# Nanobody replacements against a bacterial GNAT family N-acetyltransferase

The target was a bacterial GNAT family N-acetyltransferase: MAAIEIHPATPERWSDLERLFGPNGANSGCWCMWWRLTRSEWSAARGAGARAMLKRLVKRGAPPPGLLAYVAGDCVGWCALAPRVDYPVLDRSRNLAPVDDAPVWSLTCFFVKRGWRRKGVTAALIAGAIAAAREAGAPMLEAYPWDPHGAKSSGTVFTGLASTFERLGFREVARRAPQRPILRLRL

The starting nanobody, numbered sequentially along its chain, was: QVQLQESGGGLVQPGGSLRLSCAASGRTSNIPQDSWFRQAPGKEREFVAVAYSSRGEKFYADSVQGRFTVSRDDAKNTVYLQMNSLKPEDTAVYYCAIAIRIAPGSYVFYWGQGTQVTVSA

Structure prediction before any mutation:
């Protein structure tokens, strides 16, 4: 199995992220900005606006808005990782509102290059997020994956599957929507 | 680079014990995280155990909690998985994985080649 390098999305790596997301901006012009924007901001920004916002976050340098996965120098994956407070959508969601007062860092969004899916890139990104968050002093990680409960998954792979996180040691702490558990890993 | 060599697998009766070893060689440094995963035929690779060096914390999958113990010998750059009270459902190829920090916030993840554990039914 090839080694996977995990790096923070630093200013020097913006072009790798831009190339990874491609002309579709990951999915339908999202640029992984949906979690950070109000509904009206999202409607206005989708596409070029979201790209510019993500670029600004990356170019600011610290904190990086996520992690990139590389195999043999090729950027093949992304995950969004930041303190929960950076994702106001979570507080406005009835189903994803805070479980408690614990400070957490959130893993909200994944993108894996076509041809690299189902080859361990998501697992490496989650493992890298664990290591990076621990290094940064975060006490806990939180994730909001899709759990199909036997139903076939359709298009929610961008938050990851609950089973993938559970296989990496995350445990469910709440389930207000049947297919959207809140999972945590203490660091 | 880094090479991982697992050993200690084999055939064992239910209720028996095995100790897996994972020796790391090559350009190694302090390893902030070492993990064990397993893959049964026709199934996806699943988490078994993880140990973090910073606080000595260890976490286990629910299915192995209380039966498996991860440990490490830093002098030998070797990670161990002690497996007790083995069950047929523990039959799998077991992989070690390590993270090596290569810069602030940057890691390389290496996986071993795997060692077969078979618990006879």
């Amino acid at each position: 199995m090839a080694a996977i390098e995990i790096h923070p999305a630093t200013p020097e790596r913006w072009s790798d992220l831009e190339r990874l997301f491609g002309p579709n901006g990951a999915n339908s012009g999202c640029w992984c900005m949906w979690w950070r924007l109000t509904r009206s901001e999202w409607s206005a920004a989708r596409g070029a606006g979201a790209r510019a916002m993500l670029k600004r976050l990356v170019k600011r340098g610290a904190p990086p808005p996520g992690l990139l996965a590389y195999v043999a120098g090729d950027c093949v994956g992304w995950c969004a990782l930041a303190p929960r407070v950076d994702y106001p959508v979570l507080d406005r969601s009835r189903n994803l509102a805070p479980v408690d007062d614990a400070p957490v860092w959130s893993l909200t969004c994944f993108f894996v290059k076509r041809g690299w899916r189902r080859k361990g890139v998501t697992a490496a990104l989650i493992a890298g997020a664990i290591a990076a968050a621990r290094e940064a002093g975060a006490p806990m990680l939180e994730a909001y994956p899709w759990d199909p409960h036997g139903a076939k998954s359709s298009g929610t792979v961008f938050t990851g599957l609950a089973s993938t996180f559970e296989r990496l040691g995350f445990r469910e702490v709440a389930r207000r929507a049947p297919q959207r558990p809140i999972l945590r890993l203490r660091l | 680079q880094v090479q991982l060599q697992e050993s200690g697998g084999g055939l064992v009766q239910p209720g028996g014990s095995l100790r897996l070893s994972c020796a790391a060689s090559g350009r190694t440094s302090n390893i902030p995280q070492d993990s064990w995963f397993r893959q049964a035929p026709g199934k996806e690779r699943e988490f078994v155990a993880v140990a973090y060096s910073s606080r000595g914390e260890k976490f286990y999958a629910d299915s192995v909690q209380g039966r498996f113990t991860v440990s490490r010998d830093d002098a030998k750059n070797t990670v161990y998985l002690q497996m007790n009270s083995l069950k047929p459902e523990d039959t799998a190829v077991y992989y070690c994985a390590i993270a090596i920090r290569i810069a602030p916030g940057s890691y390389v993840f290496y996986w071993g080649q795997g060692t077969q554990v078979t618990v006879s039914a």

All structures and outcomes here were predicted by computer, and none was checked by experiment.

## CDR3 and its CDR1 neighbours

Round 1 tried Pro104→Lys in CDR3, where the proline only grazed target Pro8 and Glu135. Predicted binding was essentially unchanged, so proline stayed. The lysine was just as peripheral and formed no salt bridge with the nearby glutamate.

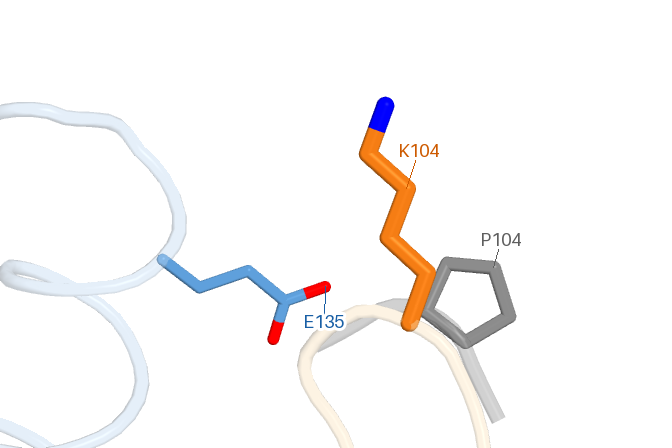
Pro104→Lys beside target Glu135, with the old side chain gray, the new one orange and the target's residues blue. In every panel, a dashed line is a polar contact in that particular model; a bond that most other predictions lack is treated as absent in the text.

Round 2 combined Ser106→Arg/Tyr107→Val. Ser106 hydrogen-bonded to and lay against target His7. Tyr107 paired its backbone with target Ile6, covered Ala131 and Ala132, and hydrogen-bonded to Glu135 and the Ala131 backbone. The design ranked far lower and was dropped. It could not be placed reliably on the target, so neither replacement could be singled out.

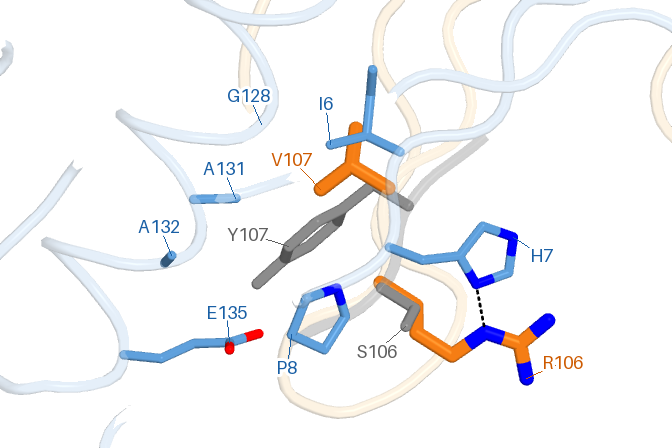
Ser106→Arg/Tyr107→Val with target Ile6, His7, Ala131 and Glu135.

Round 3 made Ala99→Leu at a CDR3 position with no consistent target contact. Predicted binding improved greatly, making this the best design so far. Leu99 reached target Ala127, probably filling space over a helix whose small side chains leave room for a larger hydrophobic partner. Binder Pro32 and Gln33 also settled onto that helix, and Glu44 gained a salt bridge to target Arg118, although binder Phe109 lost some packing.

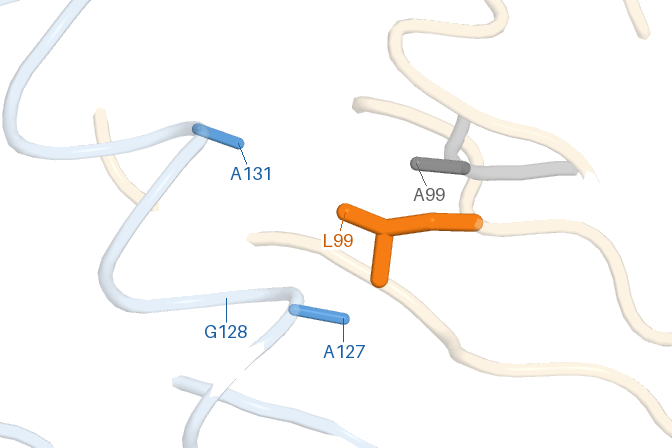
Ala99→Leu with target Ala127, Gly128 and Ala131.

Round 4 introduced Pro32→Leu/Pro104→Asn/Gly105→Phe. Pro32 rested on target Ala131, Pro104 brushed target Glu135, and the Gly105 backbone hydrogen-bonded to that glutamate. The combination ranked higher, and all three replacements were carried forward. Phe105 kept the backbone bond and added packing against target Pro8, Ala132, Glu135 and Ala136, while Leu32 and Asn104 made little contact. Phenylalanine was thus a plausible source of the gain, but it was not tested alone.

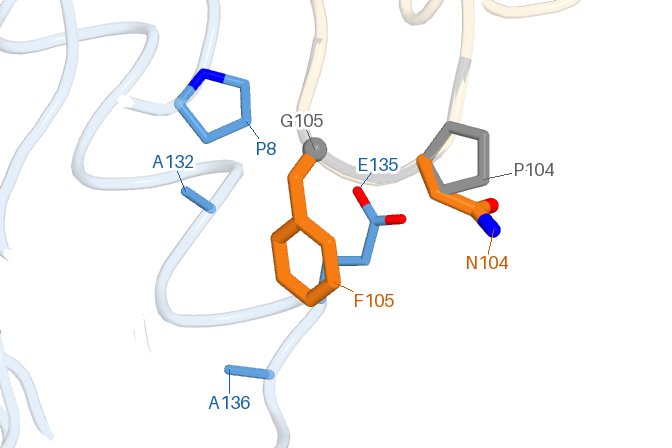
Pro104→Asn/Gly105→Phe with target Pro8, Ala132, Glu135 and Ala136.

In round 5, Gln33→Trp replaced a CDR1 residue that lay against target Ala127 and hydrogen-bonded to its backbone. Predicted binding was sharply reduced, and glutamine stayed. Tryptophan touched target Ala127 and Ile130 but lost the hydrogen bond, suggesting that bulk was a poor substitute for a well-placed amide.

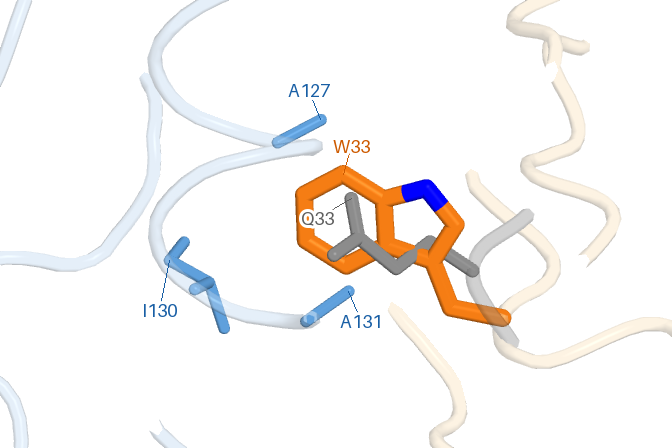
Gln33→Trp with target Ala127, Ile130 and Ala131.

## CDR2 and the CDR3 strand

Round 6 tested Phe59→Trp/Tyr107→Ile. Phe59 in CDR2 sat on target Leu168 and Gly169, while Tyr107 spanned from target Ile6 to the helix bearing Glu135. The pair ranked far lower and was discarded. No dependable binding geometry emerged, though this was the second steep drop involving a β-branched residue at binder position 107.

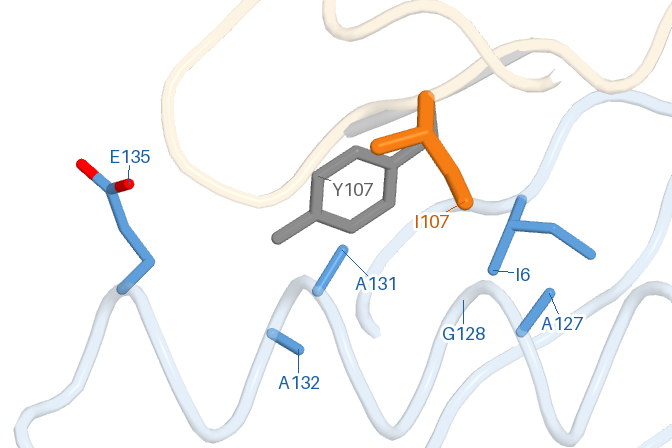
Tyr107→Ile with target Ile6, Ala131, Ala132 and Glu135.

Round 7 made Glu57→Ala/Ser106→Gly/Phe109→Val. Glu57 skimmed target Arg186, and Ser106 bonded to target His7. Phe109 paired its backbone with target Ile4 and laid its ring on Ala124 and Ala127. Predicted binding was greatly reduced, so none was kept. Ala57 had no steady partner, Gly106 lost its hydrogen bond, and Val109 kept the backbone pairing but fell short of target Ala127. Binder Phe105 lost contacts too, so the smaller side chains may have loosened CDR3 as a whole.

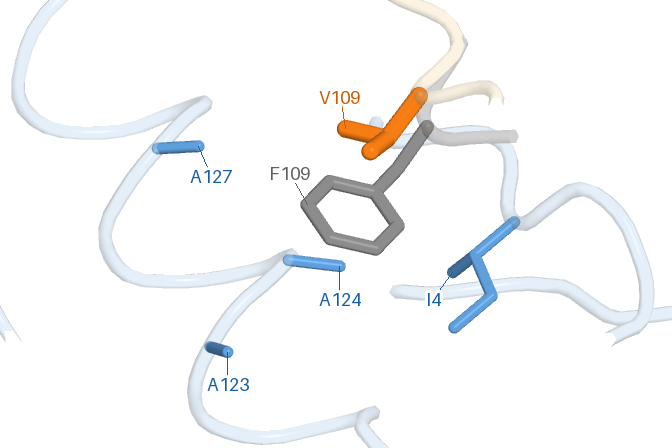
Phe109→Val with target Ile4, Ala124 and Ala127.

Round 8 brought Val50→Ile/Leu99→Lys/Tyr110→Leu. Val50 was marginally in contact with target Leu168, while Leu99 and Tyr110 leaned on target Ala127 and Ala3, respectively. This design ranked far lower and was set aside. Ile50 changed little, and Leu110 scarcely reached target Ala3. Lys99 packed along the helix and bonded to the backbone of target Ala127, while binder Gln33 lost its hold there. A charge in this largely nonpolar spot was a likely cost, though it was not isolated.

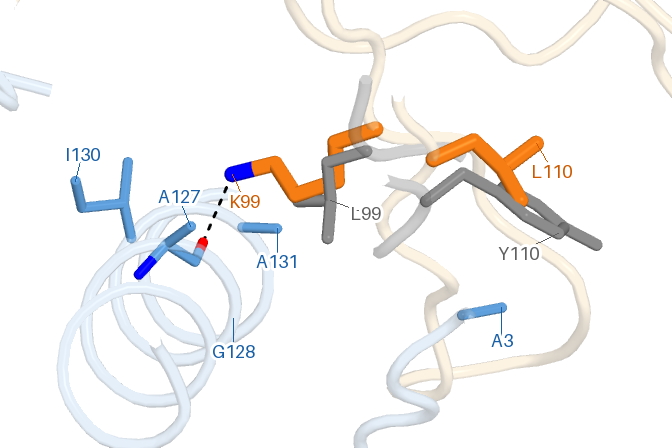
Leu99→Lys/Tyr110→Leu with target Ala3, Ala127 and Ala131.

Round 9 paired Tyr52→Leu/Tyr107→Val. Tyr52 touched target Ile130 and hydrogen-bonded to the Leu168 backbone, and Tyr107 linked the target's strand and helix. Predicted binding was heavily reduced, and both tyrosines stayed. The modelled complex was too uncertain for its contacts to explain why.

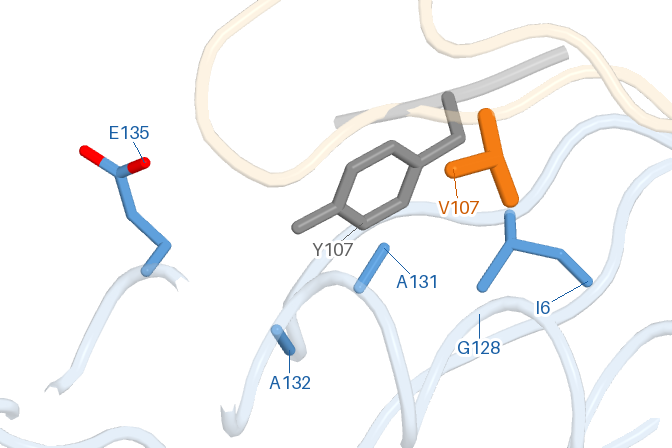
Tyr107→Val with target Ile6, Ala131, Ala132 and Glu135.

Round 10 tried Ser106→Leu at the residue hydrogen-bonded to target His7. It ranked about level with the best design so far and was not adopted. Leucine still lay against the histidine, which suggested that the hydrogen bond was dispensable as long as packing remained.

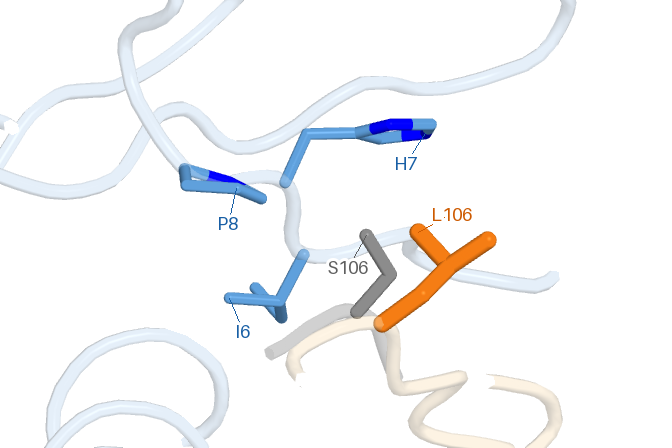
Ser106→Leu with target Ile6, His7 and Pro8.

Round 11 made Tyr107→Val alone, replacing the ring that contacted target Ile6, Ala131, Ala132 and Glu135. The design ranked far lower, and tyrosine was retained. Valine preserved the backbone pairing and packing with target Ile6 but lost the helix contacts, and binder Gln33 came away from target Ala127. Strand pairing apparently needed support from a side chain reaching across to the helix. This replacement could by itself have accounted for rounds 2 and 9.

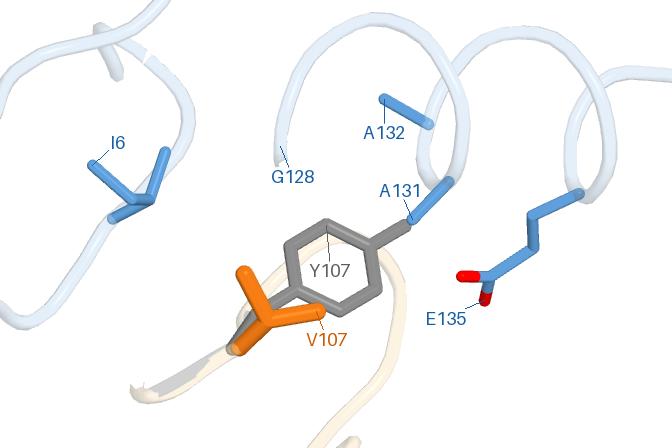
Tyr107→Val with target Ile6, Gly128, Ala131, Ala132 and Glu135.

In round 12, Arg55→Asn changed a CDR2 residue that hydrogen-bonded to the backbones of target Arg186 and Leu187 while sitting near the positive charges of target Arg134 and Arg186. Predicted binding held steady, and arginine stayed. Asparagine only brushed target Arg134, so relief from repulsion may have offset the lost bonds.

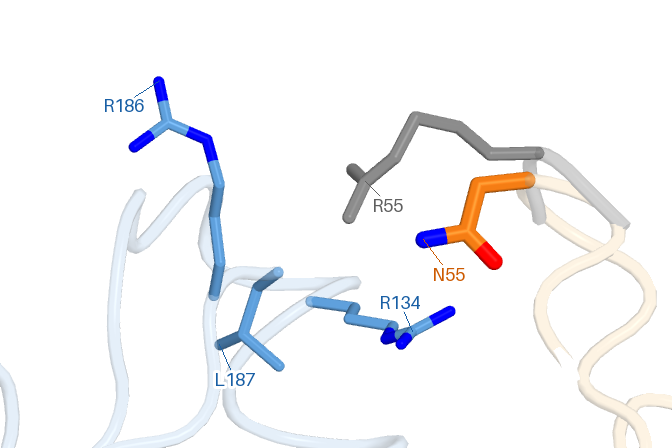
Arg55→Asn with target Arg134, Arg186 and Leu187.

## The target's N-terminal strand and Arg134

Round 13 combined Leu32→Phe/Val108→Thr/Tyr110→His. Leu32 hardly reached target Ala131, while Val108 and Tyr110 rested on target Glu5 and Ala3, respectively. The result ranked lower and was dropped. Phe32 gained packing on target Ala131, but Thr108 and His110 made only glancing contact with the strand. Looser packing there may have outweighed the gain.

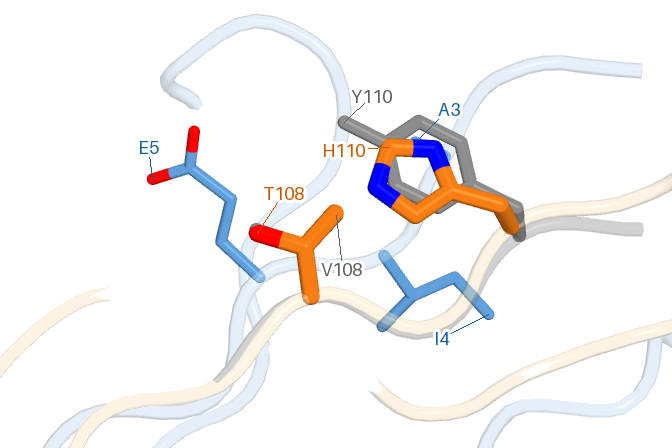
Val108→Thr/Tyr110→His with target Ala3, Ile4 and Glu5.

Round 14 tested Ser54→Asn/Phe59→Leu/Phe109→Tyr. Ser54 hydrogen-bonded to target Arg134, Phe59 covered target Leu168 and Gly169, and Phe109 engaged target Ile4, Ala124 and Ala127. Predicted binding was about the same, and nothing was carried forward. Tyr109 reproduced the phenylalanine's contacts, suggesting that either ring fitted. Asn54 and Leu59 made little contact, perhaps balanced by a salt bridge from binder Glu57 to target Arg134.

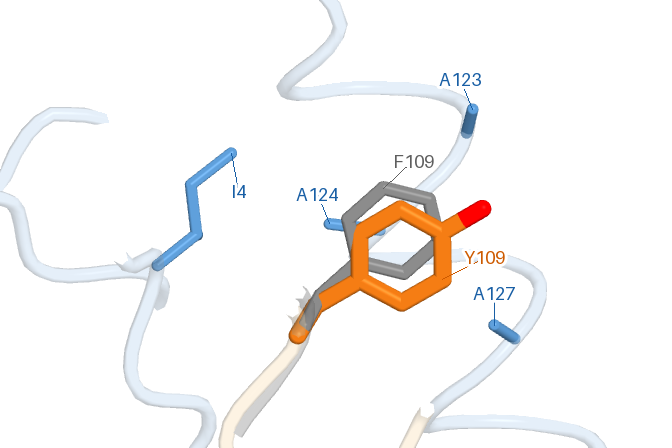
Phe109→Tyr with target Ile4, Ala124 and Ala127.

## Around the target's Glu135 and Arg167 helices

Round 15 made Leu32→Asp/Asn104→Pro/Phe105→Gly. Leu32 and Asn104 lay at the fringe of the interface, whereas Phe105 nestled among target Pro8, Ala132, Glu135 and Ala136. The variant ranked about equal, leaving the best design so far in place. Gly105 kept only the backbone bond to target Glu135, but Asp32 touched target Ala131 and formed a salt bridge with Arg134. That charge pair may have compensated for the missing ring.

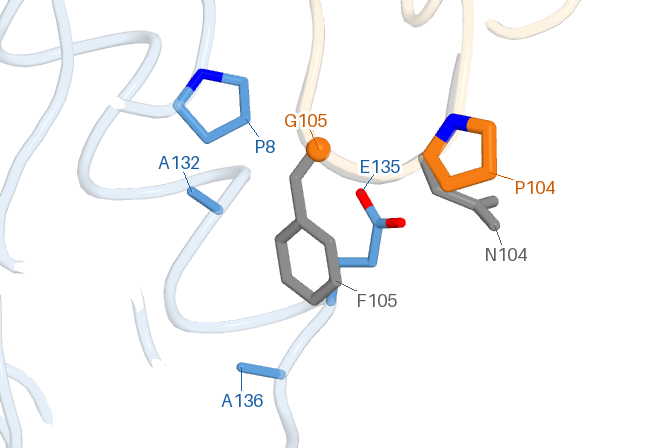
Asn104→Pro/Phe105→Gly with target Pro8, Ala132, Glu135 and Ala136.

Round 16 tried Phe59→Gly/Tyr107→Lys, replacing one ring on target Leu168 and Gly169 and another between target Ile6 and the Glu135 helix. Predicted binding was effectively unchanged, and the pair was not kept. Lys107 maintained the strand pairing and formed a salt bridge with target Glu135, apparently supplying the link to the helix that valine lacked. Gly59 had no steady contact, but the backbones of framework Arg45 and Phe47 gained hydrogen bonds to target Arg167, which may also have compensated.

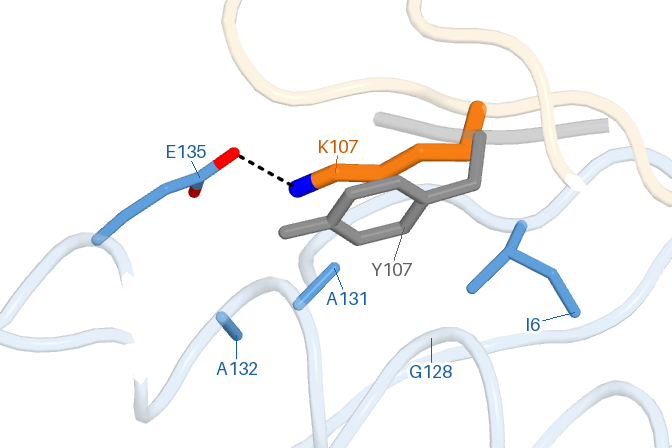
Tyr107→Lys with target Ile6, Ala131, Ala132 and Glu135.

Round 17 introduced Phe59→Gln/Phe105→Ile. Phe59 lay on target Leu168 and Gly169, and Phe105 sat between target Pro8 and the Glu135 helix. This ranked higher and became the best design so far. Gln59 hydrogen-bonded to the backbone of target Arg186, while Ile105 kept only the packing on target Pro8. The framework bonds to target Arg167 appeared again, hinting that replacing Phe59 with glycine or glutamine let the framework settle differently. Neither replacement could be credited alone.

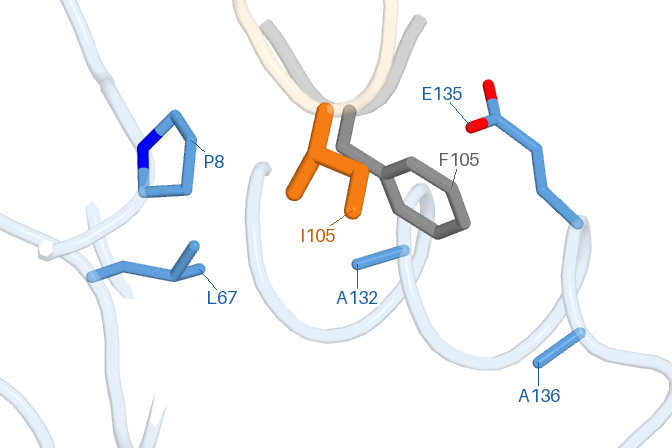
Phe105→Ile with target Pro8, Leu67, Ala132 and Glu135.

Round 18 combined Ser54→Glu/Arg55→Met/Val108→Ser. Ser54 grazed target Arg134, binder Arg55 sat near that same positive charge, and Val108 rested on target Glu5. Predicted binding hardly moved, so the replacements were left out. Glu54 formed a salt bridge with target Arg134, Met55 found no steady partner, and Ser108 only skimmed the strand. Better charge matching and poorer side-chain packing may have cancelled out.

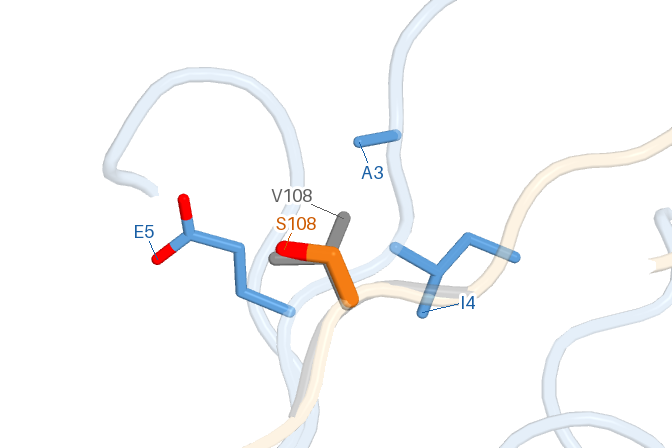
Val108→Ser with target Ala3, Ile4 and Glu5.

## The whole interface

The overall best design came from round 17 and ranked far higher than the start. It carried Pro32→Leu/Phe59→Gln/Ala99→Leu/Pro104→Asn/Gly105→Ile.

Its sequence was: QVQLQESGGGLVQPGGSLRLSCAASGRTSNILQDSWFRQAPGKEREFVAVAYSSRGEKQYADSVQGRFTVSRDDAKNTVYLQMNSLKPEDTAVYYCAILIRIANISYVFYWGQGTQVTVSA

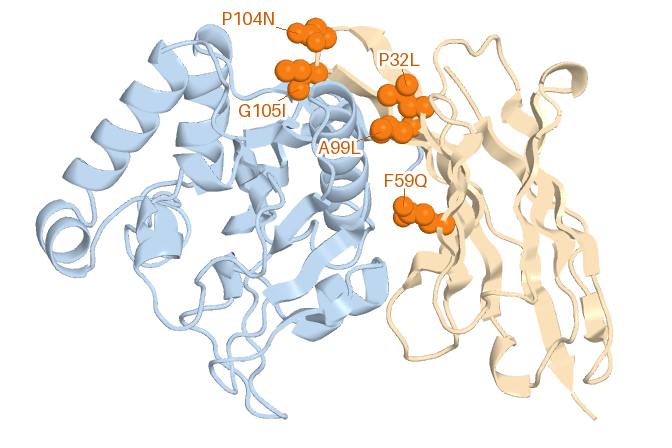
The final complex, with the target pale blue, the binder pale orange and side chains that differ from the start as orange spheres.

The predictions favored a CDR3 whose backbone paired with target Ile4 and Ile6 while its side chains reached the neighbouring alanine-rich helix. The clearest evidence was for hydrophobic leucine at binder position 99, hydrogen-bonding glutamine at 33, and a residue at 107 able to reach target Glu135. Tyrosine filled that last role, and lysine was tolerated alongside Gly59.

Combined replacements gave less direct support for an aromatic ring at binder position 109, tyrosine at 110, and glutamine at 59 together with isoleucine at 105. Around this core, the favored design matched charges, with binder Glu44, Glu57, Asp62 and Arg101 facing target Arg118, Arg134, Arg171 and Glu135, respectively. Binder positions 55, 104 and 106 each tolerated the single replacement tried there.

The predictions argued most directly against valine at binder position 107 and tryptophan at 33. More tentatively, they disfavored isoleucine at 107, lysine at 99, and trimming several side chains along the CDR3 strand at once.